User: The target is Protein NO VEIN C-terminal domain-containing protein.

Target sequence: MKKTNKKSDVKAKLAYKKYLEDIGFCNVRITASPADITAEKDEKKYYFEIKMTKQANSYFGAATMTEWKEAIRNPNTFKFVIAKTDENEENFEFIEFTPDEFLKYSTIPPFKVYFNINLNDNNKVSKRNKALQATKEILEEFISFFETSKDK

Starting binder: EKISASDIKEKLRTGLDKLYNAKTAEEAIETYRELIRLVRKAIEETTDESIKLLLKIIQFALTEFAGIRIRELEEQ

Folding the sequences together gives this model.
């Protein structure tokens, strides 16, 4: 559930790309997939997912299933990055988290349930049945991921 | 590590189905407790960092799922 690939995120990504280049990463690329930024250092490929905030005591959105799958594939080289900035988006402070750190700091479930409904969301469904079914599908997806994690 | 990914997968799928199909809150609670002990033990035993992170994520999602199911059964 990543909703931050709008124009407002571009400044944060460009600033972090510059920072990575300044500290010795190469081939730093802003991408749509598998993460917001990929880069290389010491013959290793790194993945960075950028979450921007303008608030001092930040509330951050949950990471998407796709982001967590990439973190699982690359647990030591995938980072969640909080880009803290002011109203003018002129100065950025970056706080990097390993996937384990990011999961540990969540005091509510780190996943949002996606509602895949038509653009008209007035169709009420049983909230409990849909939440149960959606959570079951998330679990089945990660359980199935056991078979593919060794491949990548 | 000593338990293969396939073995963990099968036990989780079976337990998830059992939890989903539980008829009472007590049955669901017991099933959840069995599953969470399995997952916690697997987290402790695995040396593969990818598998360990995957198991921690499953632990969170399982707890959310079980909570929803148990509340549903208590309201019957």
């Amino acid at each position: 559930m990543k909703k931050t690939n709008k124009k407002s995120d571009v400044k944060a990504k460009l600033a972090y790309k510059k920072y990575l280049e300044d500290i010795g990463f190469c081939n730093v690329r802003i991408t749509a997939s598998p993460a917001d930024i990929t880069a290389e250092k010491d013959e290793k490929k790194y993945y960075f997912e950028i979450k921007m905030t303008k608030q001092a005591n930040s509330y951050f959105g949950a990471a998407t299933m796709t982001e967590w799958k990439e973190a699982i594939r690359n647990p030591n080289t995938f980072k969640f990055v909080i880009a803290k900035t002011d109203e003018n988006e002129e100065n950025f402070e970056f706080i990097e988290f390993t996937p384990d750190e990011f999961l540990k700091y969540s005091t509510i479930p780190p996943f949002k349930v996606y509602f895949n409904i038509n653009l008209n969301d007035n169709n009420k469904v049983s909230k409990r049945n849909k939440a149960l079914q959606a959570t079951k599908e998330i679990l089945e997806e990660f359980i199935s991921f056991f078979e593919t994690s060794k491949d990548k | 590590e000593k338990i293969s990914a396939s073995d963990i997968k099968e036990k989780l799928r079976t337990g998830l189905d059992k939890l989903y199909n539980a008829k009472t809150a007590e049955e669901a609670i017991e099933t959840y407790r069995e599953l969470i002990r399995l997952v916690r033990k697997a987290i402790e035993e695995t040396t593969d960092e990818s598998i360990k992170l995957l198991l921690k994520i499953i632990q969170f999602a399982l707890t959310e799922f079980a909570g929803i199911r148990i509340r549903e059964l208590e309201e019957q």

Every structure and outcome here is a model's prediction, with nothing measured by experiment.

In the first trial, would L12M be a step backward for this binder?

Expert: Yes, predicted binding worsens. In the binder's first helix, either side chain rests against the target's I143, but binder I58 loses touch with target F146. Branched leucine may hold this area together better than flexible methionine. The starting design remains the baseline.

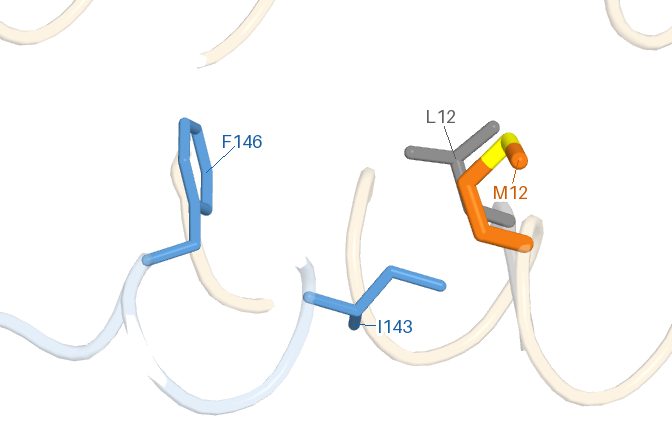
L12M beside target I143 and F146, with the old side chain gray, the new one orange and target residues blue. These views use one predicted model apiece and draw its polar contacts as dashes; some don't hold up in repeat predictions, and the text doesn't count them.

User: Does A61S weaken or strengthen binding?

Expert: It weakens predicted binding. A61, in the third helix, sits against the target's L139, whereas serine only grazes L139 and P110. Binder L16 and L62 gain contacts, but a hydroxyl probably suits this greasy spot poorly.

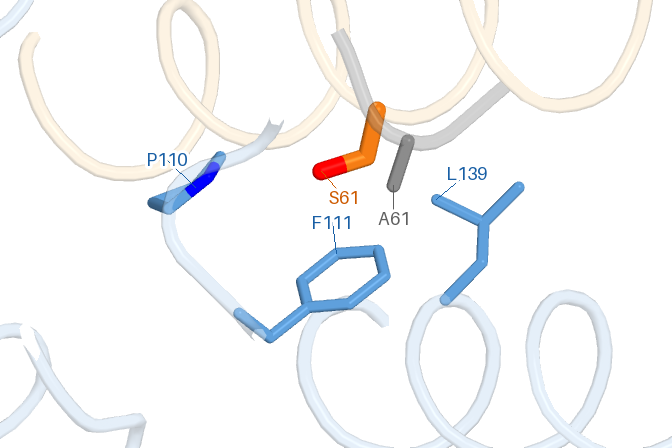
A61S with target P110, F111 and L139.

User: Tell me whether L16F affects binding.

Expert: It seems to: predicted binding weakens. The first-helix ring keeps leucine's contacts with target K136 and L139 and adds E140, but binder Y20 loses its hydrogen bond to target Q133. The extra bulk may disturb that neighbor.

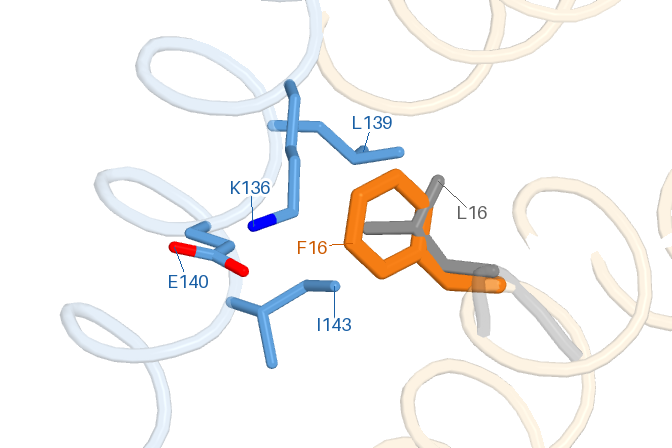
L16F with target K136, L139, E140 and I143.

User: How do R13P, L53Q and F60Y look together?

Expert: Very poor; predicted binding deteriorates sharply. Proline gives up R13's contact with target I143 and hydrogen bond to S144, and may distort the first helix. In the third helix, Q53 trades target A71 for P75, putting a polar group on a nonpolar patch, while Y60 stays against L103. The blame cannot be assigned to any single replacement.

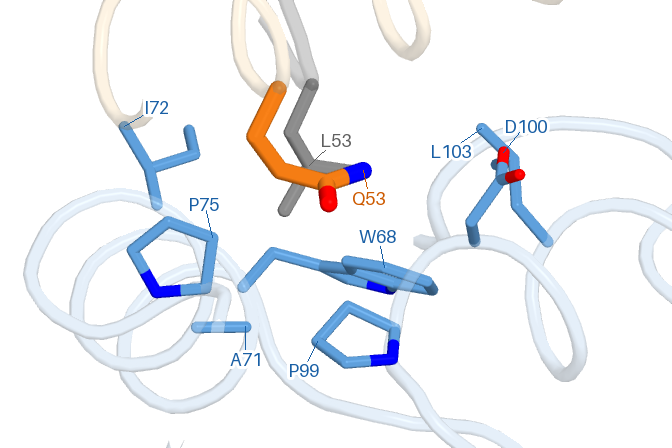
L53Q with target A71, I72, P75, P99 and their neighbors.

User: Would Y20N be a step backward?

Expert: Yes, predicted binding worsens. The first-helix tyrosine lies against target L132 and K136 and hydrogen-bonds to Q133. Asparagine keeps only K136, probably because it lacks the reach and broad face of the ring.

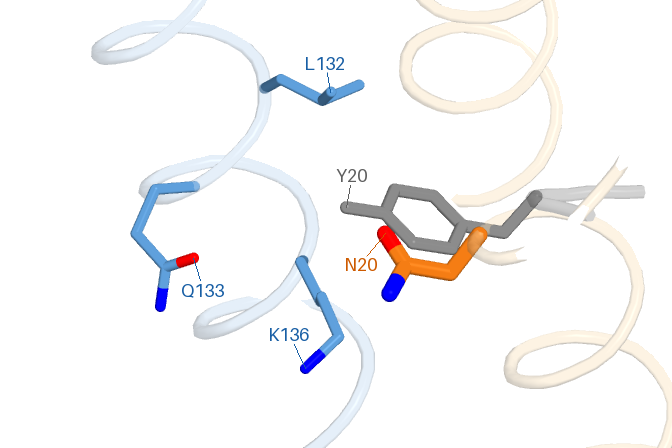
Y20N with target L132, Q133 and K136.

User: Does K9W weaken or strengthen binding?

Expert: It weakens it in the model. K9, in the first helix, forms a salt bridge with target E147. Tryptophan hydrogen-bonds to E147 and also touches I143 and F146, but this apparently does not make up for the lost charge pairing.

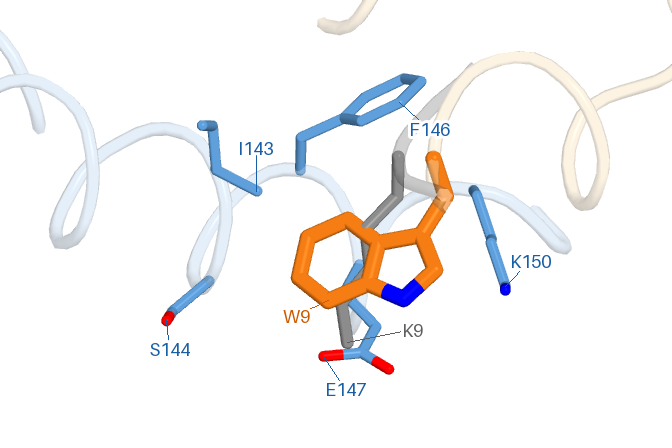
K9W with target I143, F146 and E147.

User: Tell me whether L54N affects binding.

Expert: It seems to: predicted binding improves. In the third helix, L54 nestles among target I72, F142, F145 and F146. Asparagine keeps I72 and F146, lets go of F145 and hydrogen-bonds to the backbone of F142. A polar group in oily surroundings is usually costly, but this one finds a partner, which may explain the gain. L54N joins the baseline.

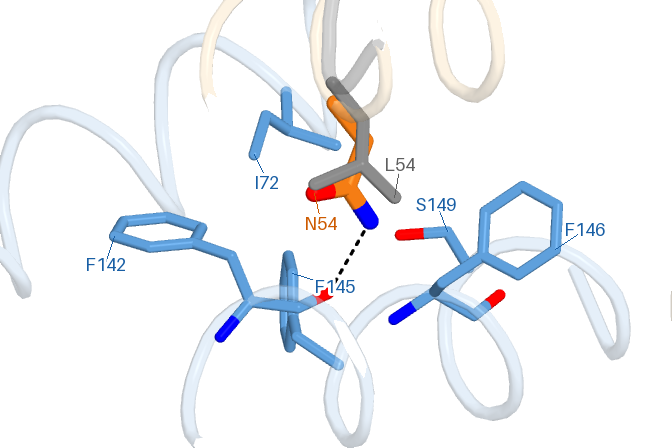
L54N with target I72, F142, F145 and F146.

User: How do Y20P, R69A and R71L look on that baseline?

Expert: Very poor; predicted binding falls steeply. P20 keeps target K136 but loses L132. In the third helix, A69 still meets L132, and position 71 has no lasting target contact either way. The binder shifts, and its A5, A61 and F65 lose contacts. Proline within a helix is a plausible culprit, though it is not tested alone.

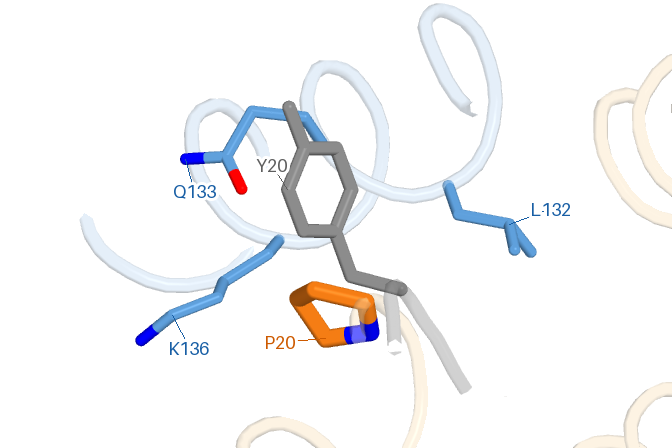
Y20P with target L132, Q133 and K136, the old binder overlaid on the new pose.

User: Would I57Q be a step backward?

Expert: Yes, predicted binding worsens. I57, in the third helix, fits among target W68, I72, L103 and F142. Glutamine hydrogen-bonds to W68 and reaches F111 but leaves I72 and L103, and binder N54 also loses I72. Here a hydrogen bond seems a poor exchange for hydrophobic filling.

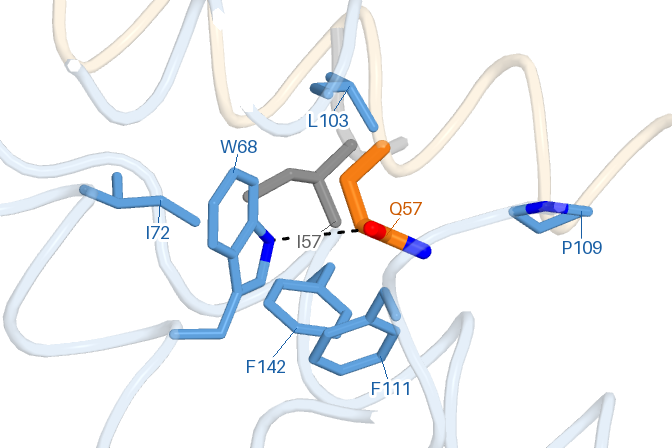
I57Q with target W68, I72, L103, F111 and F142.

User: Does R13E weaken or strengthen binding?

Expert: Neither; predicted binding is about steady. In this baseline, the first-helix arginine only brushes target I143 and S144, and glutamate rests against I143. Charge seems to matter little here, and R13 stays.

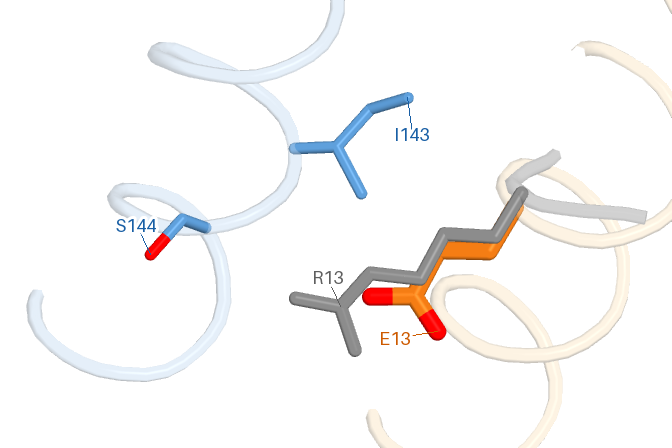
R13E with target I143 and S144.

User: Tell me whether K9F affects binding.

Expert: It seems to: predicted binding weakens greatly. Phenylalanine keeps target I143 and E147 and adds F146, but forfeits the salt bridge. Unlike tryptophan, it cannot even hydrogen-bond to E147. Both results suggest that lysine's charge is worth more than added aromatic surface.

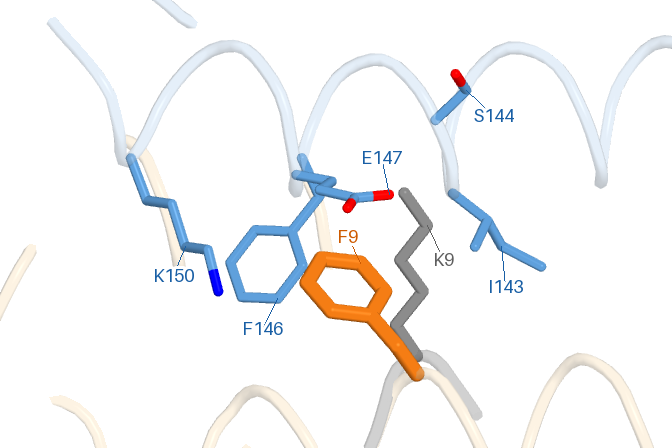
K9F with target I143, F146 and E147.

User: How does F60L look?

Expert: Poor; predicted binding deteriorates. The third-helix ring lies against target L103, while leucine leaves it for T107 and I108 in the adjoining loop. The smaller side chain probably covers this patch less well.

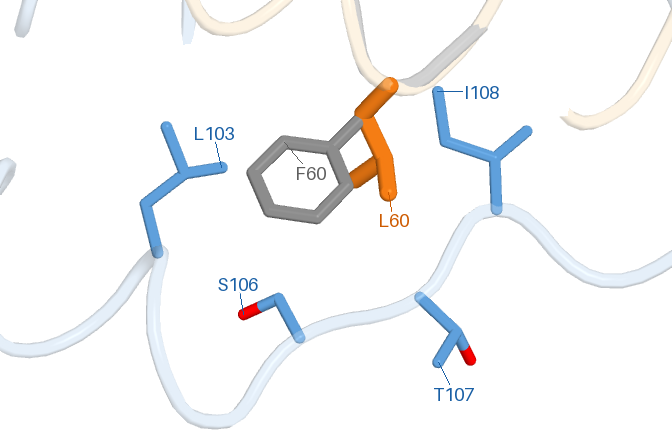
F60L with target L103, S106, T107 and I108.

User: Would E49Q, L53A and K56Q together be a step backward?

Expert: Yes, a large one in the prediction. In the baseline's third helix, E49 touches target P75, L53 covers A71, I72 and P99, and K56 forms a salt bridge with D100. The variant cannot be placed reliably on the target, so its contacts are unknown. Removing both hydrophobic bulk and a charge pair may unsettle this end of the helix.

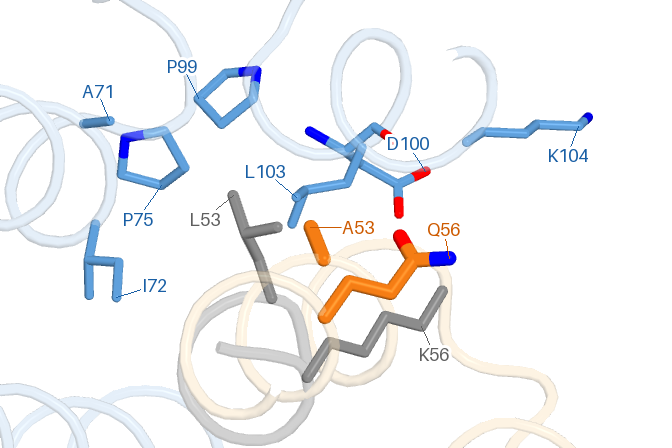
L53A and K56Q with target A71, I72, P99, D100 and their neighbors.

User: Do L55M, I58M and F60M weaken or strengthen binding?

Expert: They weaken predicted binding greatly. These third-helix positions keep their target partners: F146 for 55, F142 and I143 for 58, and L103 for 60, which adds T107 and I108. Binder K9 loses its salt bridge to target E147. The contacts hardly explain so large a drop, though flexible methionines may fit less snugly.

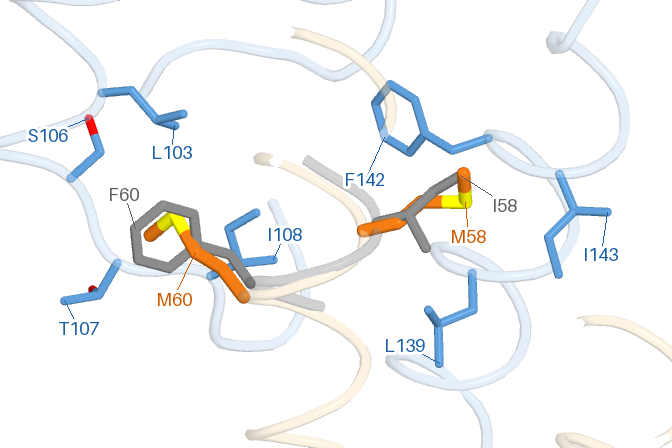
F60M and I58M with target L103, T107, I108, F142 and I143.

User: Tell me whether L12N affects binding.

Expert: It seems to: predicted binding weakens. Asparagine still touches target I143 but gains no hydrogen bond to the target, and the distant salt bridge from binder E75 to target R128 disappears. Since methionine also does worse, leucine's shape may matter along with its greasiness.

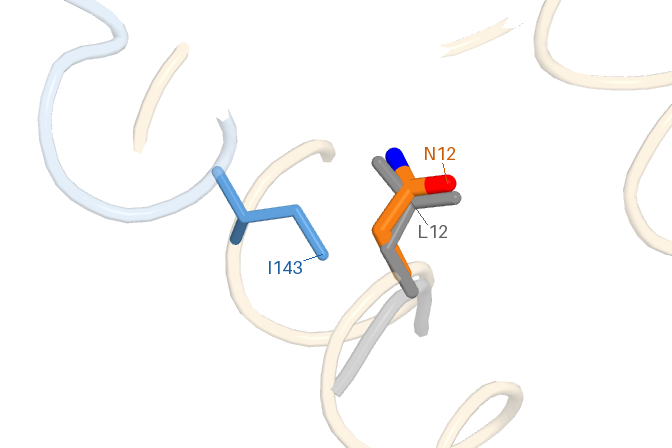
L12N with target I143.

User: How do E49D, A61V and E64K look?

Expert: Promising: predicted binding improves. Along the third helix, D49 keeps target P75 and adds a hydrogen bond to N76. V61 reaches I138 as well as L139, and K64 settles against T135, which glutamate only skimmed. Better hydrophobic filling and the added bond could both help, but no replacement is isolated. All three enter the baseline.

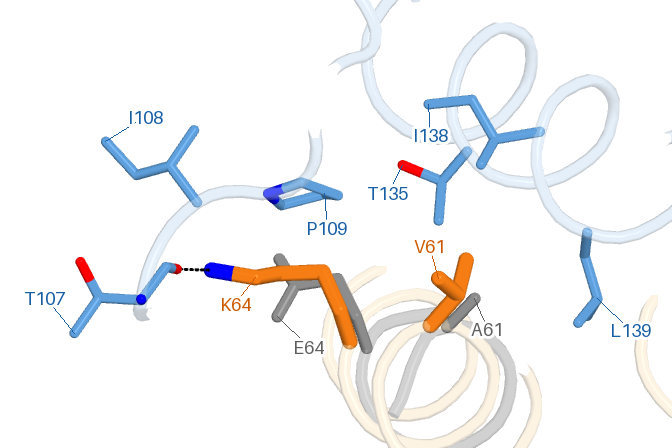
A61V and E64K with target T135, I138, L139 and the nearby loop.

User: Would Y20Q, I68R and E72D be a step backward?

Expert: Yes, predicted binding worsens. Y20 now touches target R128, L132 and K136, hydrogen-bonding to R128 and Q133, while glutamine touches and bonds only to K136. In the third helix, R68 keeps target A131 and L132, and position 72 remains marginal. Losing the ring may be the cost, as with Y20N, but the other replacements could contribute.

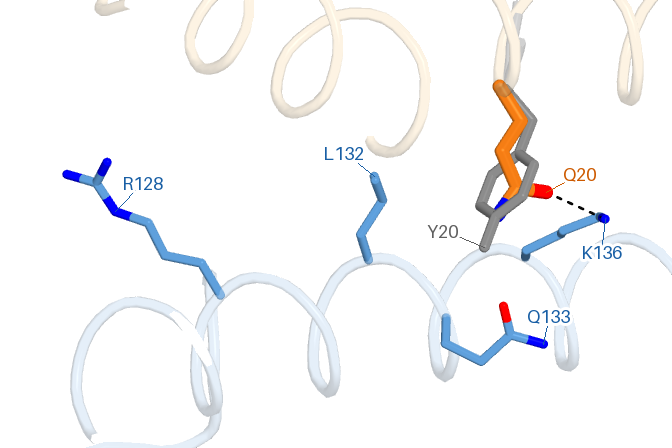
Y20Q with target R128, L132, Q133 and K136.

User: Do L55F, K56R and I68V weaken or strengthen binding?

Expert: They weaken it in the prediction. In the third helix, F55 keeps target F146, R56 touches D100 without lysine's salt bridge, and the shorter V68 retains L132 but loses A131. Binder Y20 also loses its bond to target Q133. Any of these losses could matter.

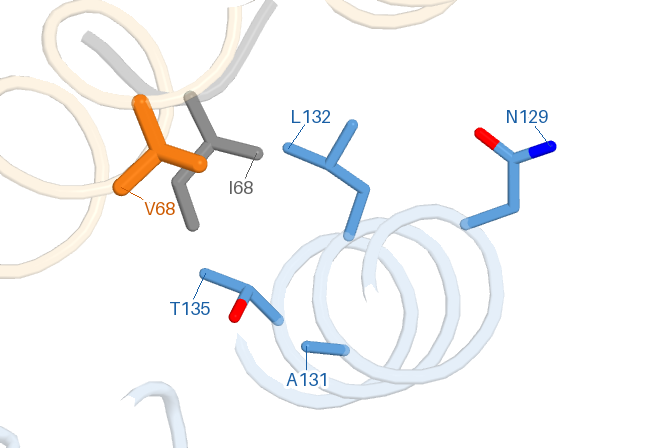
I68V with target N129, A131, L132 and T135.

User: Tell me whether A5Y, D48A and K64F affect binding.

Expert: They don't appear to; predicted binding is about the same. In the first helix, Y5 meets target F146 as alanine does. Loop position 48 has no stable target contact before or after, and F64 swaps target T135 for I108 and P109. These sites may be tolerant, or their effects may cancel. The baseline stands.

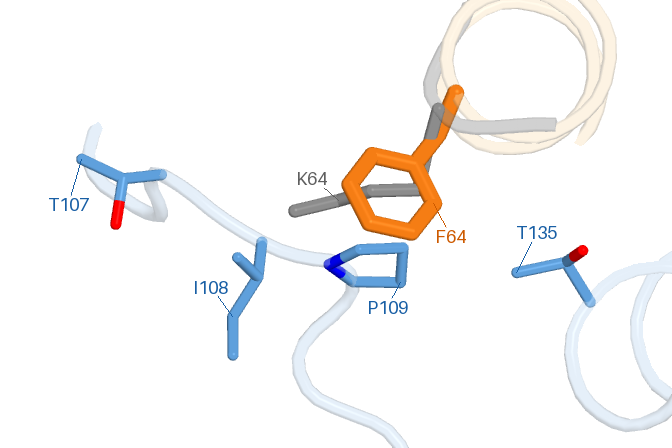
K64F with target T107, I108, P109 and T135.

User: Which design is best overall, and what does this target want?

Expert: The best carries E49D, L54N, A61V and E64K. It is predicted to bind far better than the start, with a confidently modelled interface.

Final binder: EKISASDIKEKLRTGLDKLYNAKTAEEAIETYRELIRLVRKAIEETTDDSIKLNLKIIQFVLTKFAGIRIRELEEQ

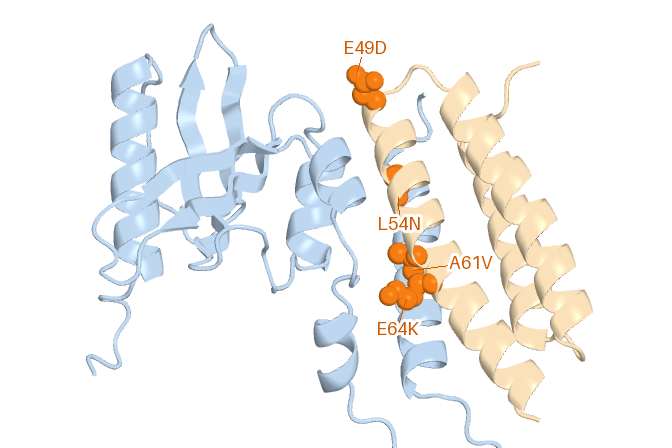
The final complex, with the target pale blue, the binder pale orange and side chains changed from the start as orange spheres.

The predictions favor a hydrophobic face on the binder's third helix: L53 over target I72 and P99, I57 among W68, L103 and F142, I58 against F142 and I143, and aromatic F60 on L103. Binder F65 and I68 extend it to target L132. From the first helix, they favor leucines at 12 and 16, against target I143 and L139, and tyrosine at 20, covering L132 and K136 while bonding to Q133.

Polar side chains are favored where they have a suitable partner: binder N54 at the backbone of target F142, K9 near E147 and, on evidence from combined replacements, K56 at D100. D49 by target N76, V61 by I138 and L139, and K64 by T135 are supported only as a group.

The predictions argue against aromatics at binder positions 9 and 16, polar replacements at 12, 57 and 61, and smaller side chains at 20 and 60. Helical prolines and clustered methionines also fare badly, though only in combinations. An added contact or hydrogen bond often fails to improve predicted binding when it costs a well-matched one.